The target is the terminase small subunit from Caudoviricetes.

Target sequence: MSMTRRQKREAQQQRADMQAVLGTPEGRRVIAWVLDRCGLLAPNLRADPIHEGRRAVGLDIVSAMEAIDPLILPRILAEEITRKQRDASEQPEELSDED

Starting binder sequence: MKLEELKEFIEKQFPGKKGNSIFQAAKLAYLRAERKGEKLTKKNLFKYILLAAANDFSSEEEILEAAEIVMEFIEEKIKESQ

All the structures and binding effects described here come from prediction, with none measured in the laboratory.

## Mutant 1: A53Y

If the binder takes A53Y, in helix 3, the complex is predicted to form less readily. The alanine has no steady partner. The tyrosine reaches target I81, but binder Q24 leaves target L77, so the ring may gain its contact at a neighbour's expense. The starting design remains the template.

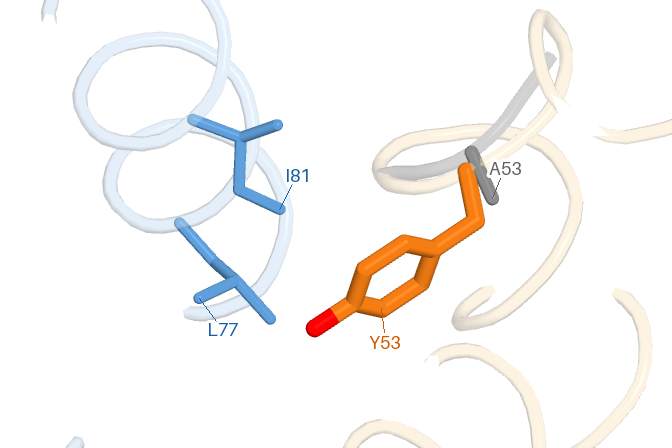
A53Y near target L77 and I81, with the old side chain gray, the new one orange and the target's residues blue. Dashes in these pictures mark polar contacts in a single prediction; the text follows the consensus of the predictions, so the two can differ.

## Mutant 2: R35H and K43E

Predicted binding after R35H and K43E is stronger. In helix 2, H35 keeps the arginine's packing against target A56 and L59, and replaces its salt bridge to target D60 with a hydrogen bond. Binder position 43, in helix 3, has no steady contact either way. A less flexible side chain at 35 may help, though the two effects cannot be separated. This becomes the template.

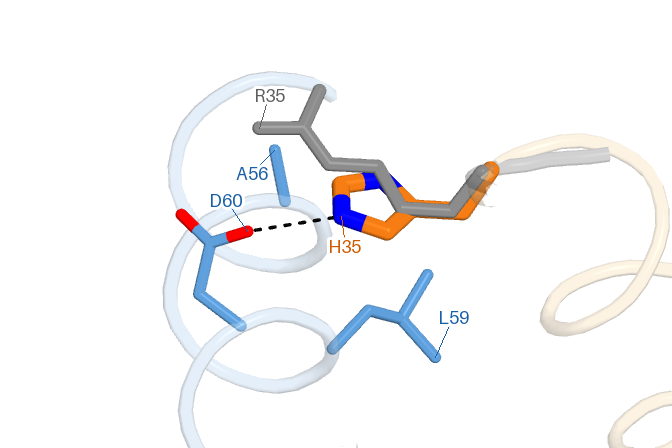
R35H with target A56, L59 and D60.

## Mutant 3: K27F and A53Y

In terms of predicted binding, K27F with A53Y is a large step back from the template. In helix 2, K27 hydrogen-bonds to the backbone of target L40 and A42 and rests on L45 in the same loop. The phenylalanine instead lies against target L40, P43 and L45. Y53 again reaches target I81 while binder Q24 leaves target L77. Since A53Y was already unfavorable alone, we cannot simply blame F27.

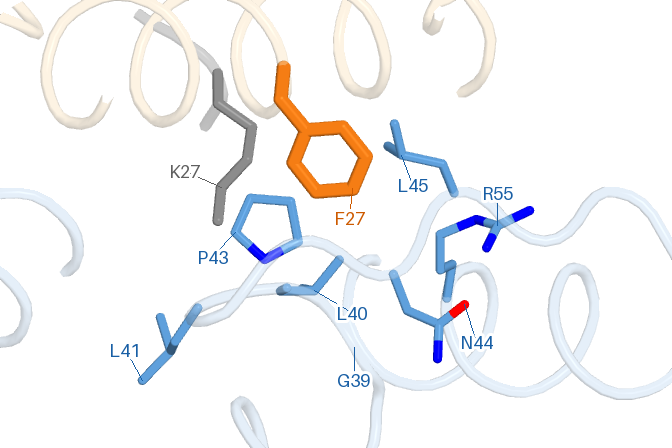
K27F beside the target loop from G39 to L45, and R55.

## Mutant 4: N55E

With N55E, in helix 3, the complex is expected to form about as readily. The asparagine has no steady contact and the glutamate only grazes target Q85, probably too peripheral to matter. The template stays.

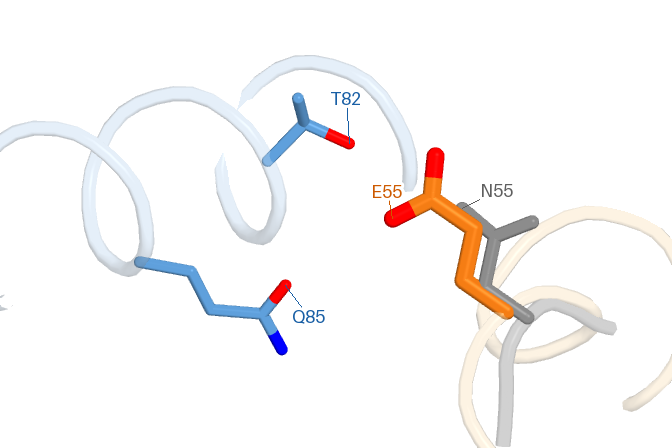
N55E near target T82 and Q85.

## Mutant 5: K27F and L51E

Modelled binding after K27F and L51E is much weaker. F27 sits on the target loop as before. In helix 3, L51 lies against target L71 and P74, whereas the glutamate keeps only P74. Binder K47 also leaves target L71, and binder K36 loses its salt bridge to target E66. A carboxylate on this nonpolar patch is a plausible cost, though it is not tested alone.

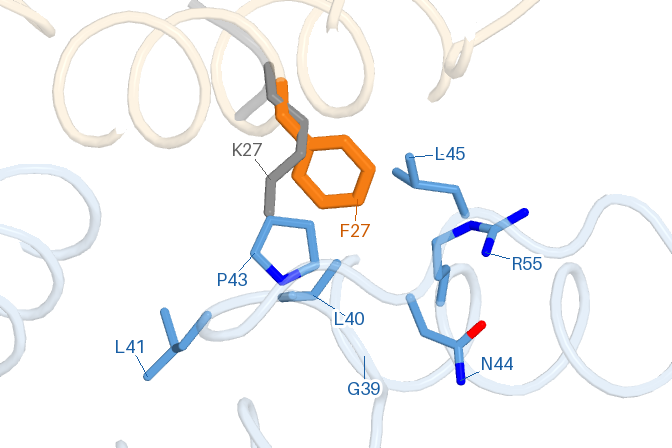
K27F with target L40, P43, L45 and nearby residues.

## Mutant 6: Q24F and K27W

For binding, Q24F with K27W is a large predicted setback. In helix 2, F24 keeps the glutamine's contact with target L77 and adds L41, A42 and P43. W27 spreads along that loop to target R55, but gives up the lysine's backbone hydrogen bonds and its contact with target L45. Binder K47 and L51 both leave target L71, suggesting that two large rings together unseat helix 3.

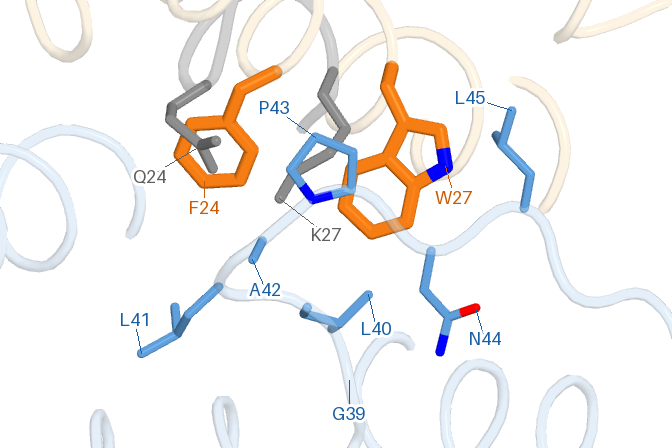
Q24F and K27W against target residues G39 to L45.

## Mutant 7: R32I and L51F

If the binder carries R32I and L51F, the complex is predicted to form far less readily. The model cannot place it reliably, so there are no new contacts to read. Isoleucine cannot make the salt bridge from R32, in helix 2, to target E66, and phenylalanine may fit target L71 and P74 poorly. Either could be responsible.

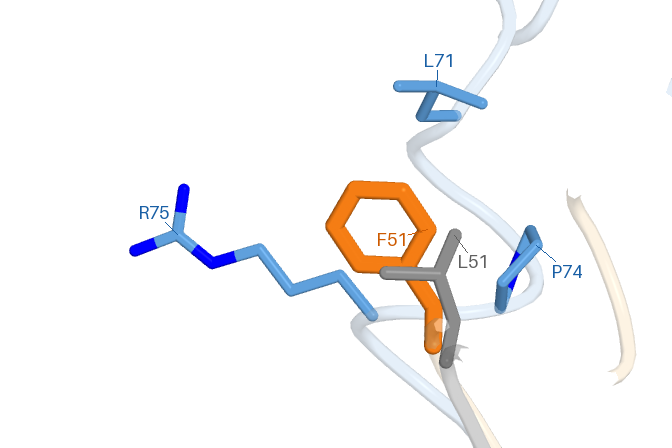
L51F with target L71, P74 and R75.

## Mutant 8: S21A and Q24N

Computed binding after S21A and Q24N, both in helix 2, is much weaker. The serine's marginal contact with target I81 disappears. N24, a methylene shorter than glutamine, leaves target L77 and only brushes A42 and P43. Lost reach at 24 seems the likelier cause, but the pair leaves that open.

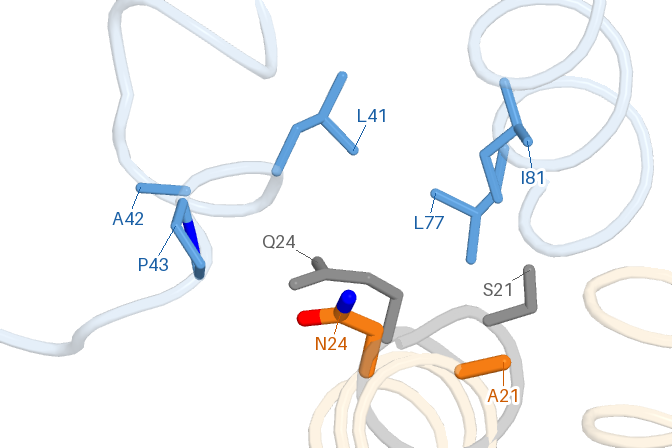
S21A and Q24N near target A42, P43, L77 and I81.

## Mutant 9: A29F and N55K

In predicted binding, A29F with N55K is neither a clear gain nor a loss. Binder position 29, in helix 2, makes no steady contact as either residue. K55 finds a hydrogen bond to target T82, perhaps too exposed to be worth much. We keep the template.

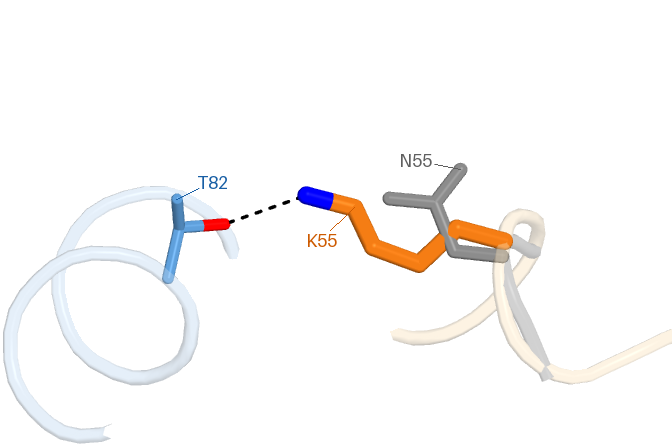
N55K with target T82.

## Mutant 10: E4P and Y48R

With E4P and Y48R, the complex is expected to form far less readily. No dependable binding mode emerges. E4 has no steady target contact, but proline could disturb helix 1. In helix 3, arginine puts a charge where Y48 covers the nonpolar target residues L73 and P74. Both explanations remain possible.

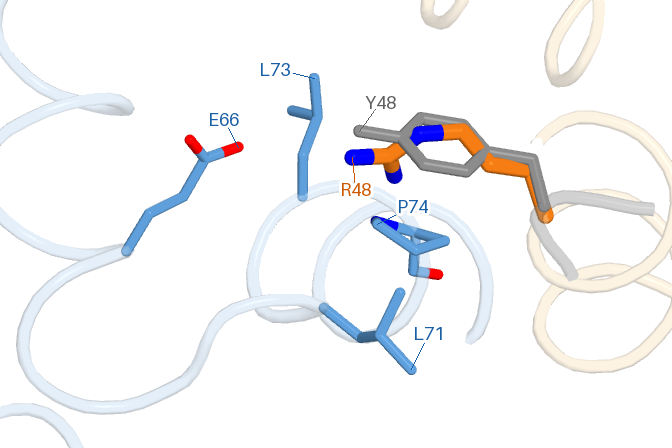
Y48R laid onto the earlier design's pose, near target E66, L71, L73 and P74.

## Mutant 11: K47L and L51I

Predicted binding after K47L and L51I, both in helix 3, is stronger. L47 gives up the lysine's contact with target L71, while I51 keeps the leucine's partners, target L71 and P74, and adds R75. The branched isoleucine may fit this patch better, although L47 could contribute indirectly. Both mutations join the template.

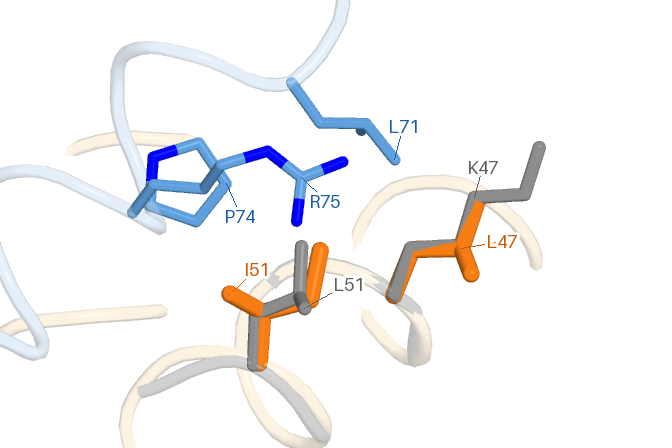
K47L and L51I with target L71, P74 and R75.

## Mutant 12: L3M

As far as modelled binding goes, L3M is about level with the template. This helix 1 position rests on target L45 as either residue, and binder L31 now packs there too. Either nonpolar side chain seems adequate, and L3 stays.

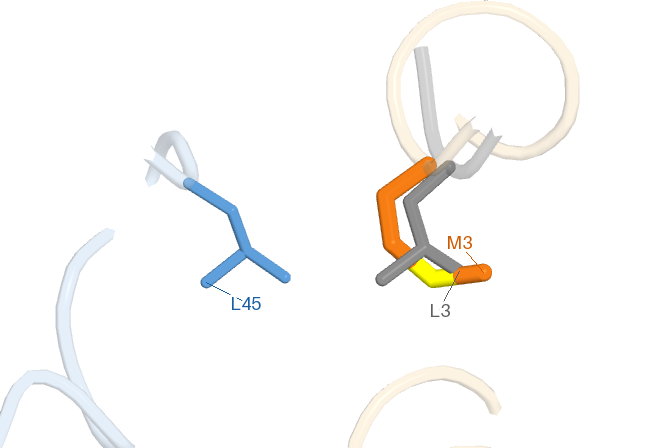
L3M against target L45.

## Mutant 13: L31Y and R32Y

If helix 2 takes L31Y and R32Y, the complex is predicted to form less readily. Y31 trades the leucine's glancing contacts for packing on target R55. Y32 lies against target L59, V62, E66 and L73 and hydrogen-bonds to S63 and E66. However, binder positions 32 and 36 both lose their salt bridges to target E66, and the broader contact may not repay that loss.

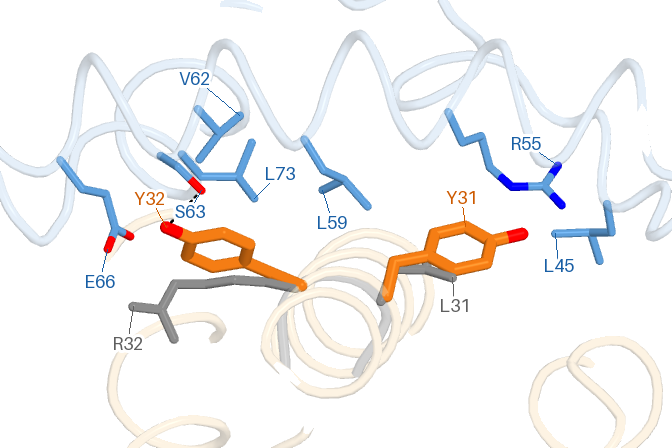
L31Y and R32Y among target R55, L59, V62, S63, E66 and L73.

## Mutant 14: K27D

Computed binding after K27D is much weaker. The aspartate only skims target P43 and N44, and binder Q24 shifts from target L77 to P43. Short and negatively charged, D27 can neither donate the lysine's hydrogen bonds to the loop backbone nor cover target L45, which probably explains the drop.

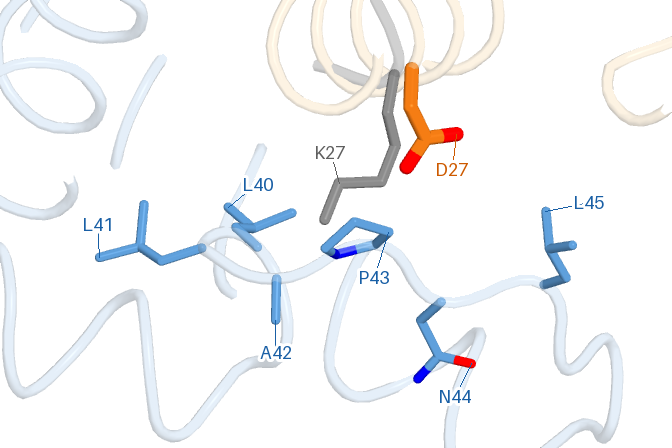
K27D beside target residues L40 to L45.

## Mutant 15: K27F

In terms of predicted binding, K27F alone improves on the template. The ring trades the lysine's hydrogen bonds for packing against target L40, P43 and L45. Binder E4 and K7 settle onto target L45, and binder F23 onto target P43. Covering this largely nonpolar loop apparently outweighs bonding to its backbone. The earlier losses with F27 may reflect its partner mutations, although the template has also changed since. F27 is carried forward.

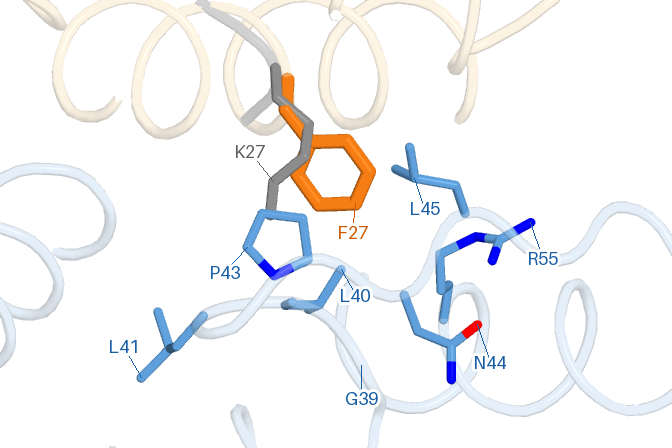
K27F with target L40, P43, L45 and their neighbours.

## Mutant 16: A25V

With A25V, in helix 2, the complex is expected to form about as readily. Valine firms up the alanine's faint contact with target L77, but binder Q24 leaves target I81. These and other small shifts may cancel, and A25 stays.

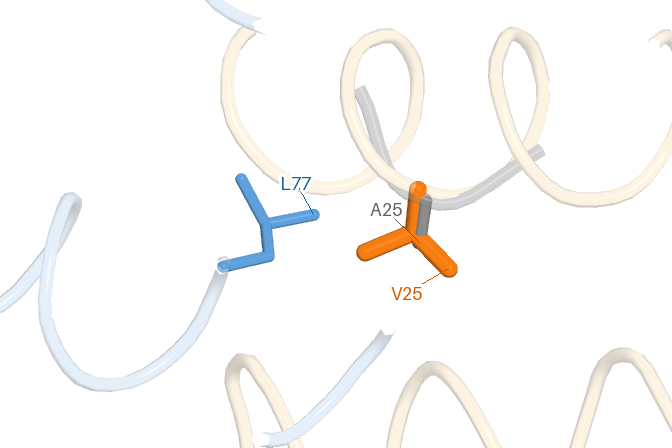
A25V against target L77.

## Mutant 17: K7D and R32N

Modelled binding after K7D and R32N is much weaker. In helix 1, D7 all but loses the lysine's packing on target L45. N32 touches target L73 and hydrogen-bonds to E66, but cannot form the arginine's salt bridge. Binder I51 also slips off target L71 and R75. The lost charge pair is again a suspect, though D7 may share the cost.

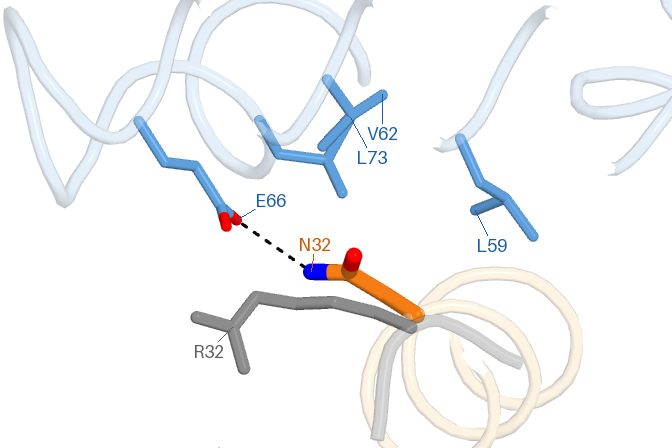
R32N near target L59, V62, E66 and L73.

## Mutant 18: K36R and Y48F

For predicted binding, K36R with Y48F is essentially a draw. R36, in helix 2, preserves the salt bridge to target E66, and F48 still covers target L73 and P74. The charge and the ring seem to be what count, with the tyrosine hydroxyl dispensable. The template is unchanged.

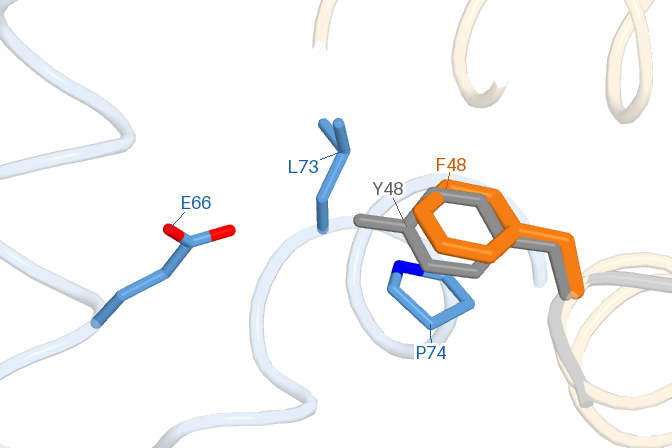
Y48F with target E66, L73 and P74.

## Mutant 19: Q24H and I51K

If the binder takes Q24H and I51K, the complex is predicted to form far less readily. H24 keeps the glutamine's hydrogen bond to the backbone of target L41 and adds one to L40, but loses target I81. K51 retains only target L71, and binder L28 leaves target L73 and L77. A charge at 51 again accompanies poorer nonpolar packing, though H24 may contribute.

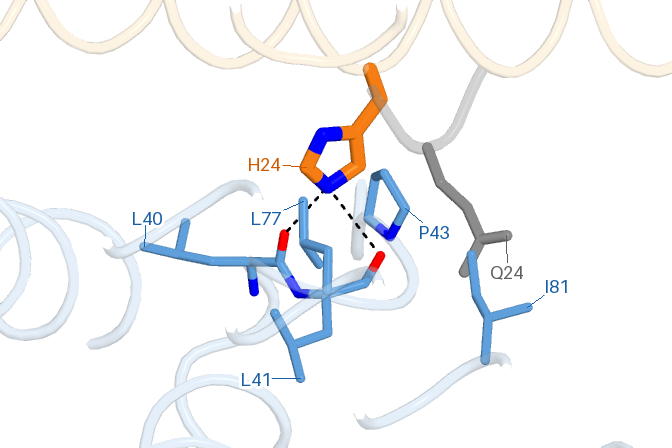
Q24H near target L40, L41, P43, L77 and I81.

## What the target wants

The best design is mutant 15, carrying K27F, R35H, K43E, K47L and L51I. Its interface is modelled with confidence, and it is predicted to bind far better than the start.

Final sequence: MKLEELKEFIEKQFPGKKGNSIFQAAFLAYLRAEHKGEKLTKENLFLYILIAAANDFSSEEEILEAAEIVMEFIEEKIKESQ

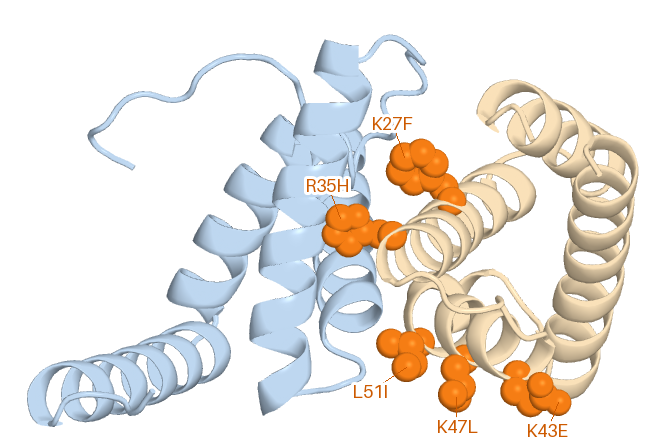
The final complex, with the target pale blue, the binder pale orange and the side chains that differ from the start as orange spheres.

The predictions favor nonpolar cover in two places. The target loop around L40, P43 and L45 takes phenylalanine at binder position 27, supported by F23 and by leucine or methionine at 3. The target surface from L71 to L77 takes binder L28, A52, an aromatic ring at 48 and an aliphatic residue at 51, where the best design has isoleucine. Binder Q24 spans the two regions.

On the polar side, the predictions favor arginine at binder position 32 and lysine or arginine at 36, both paired with target E66, and accommodate histidine at 35 beside target D60. Binder positions 25, 29 and 55 appear tolerant.

The clearest things to avoid are aspartate at binder position 27 and tyrosine at 53, each predicted to weaken binding on its own. Charges at 48 or 51 and replacements of Q24 or R32 also look unfavorable, though that evidence comes only from double mutants.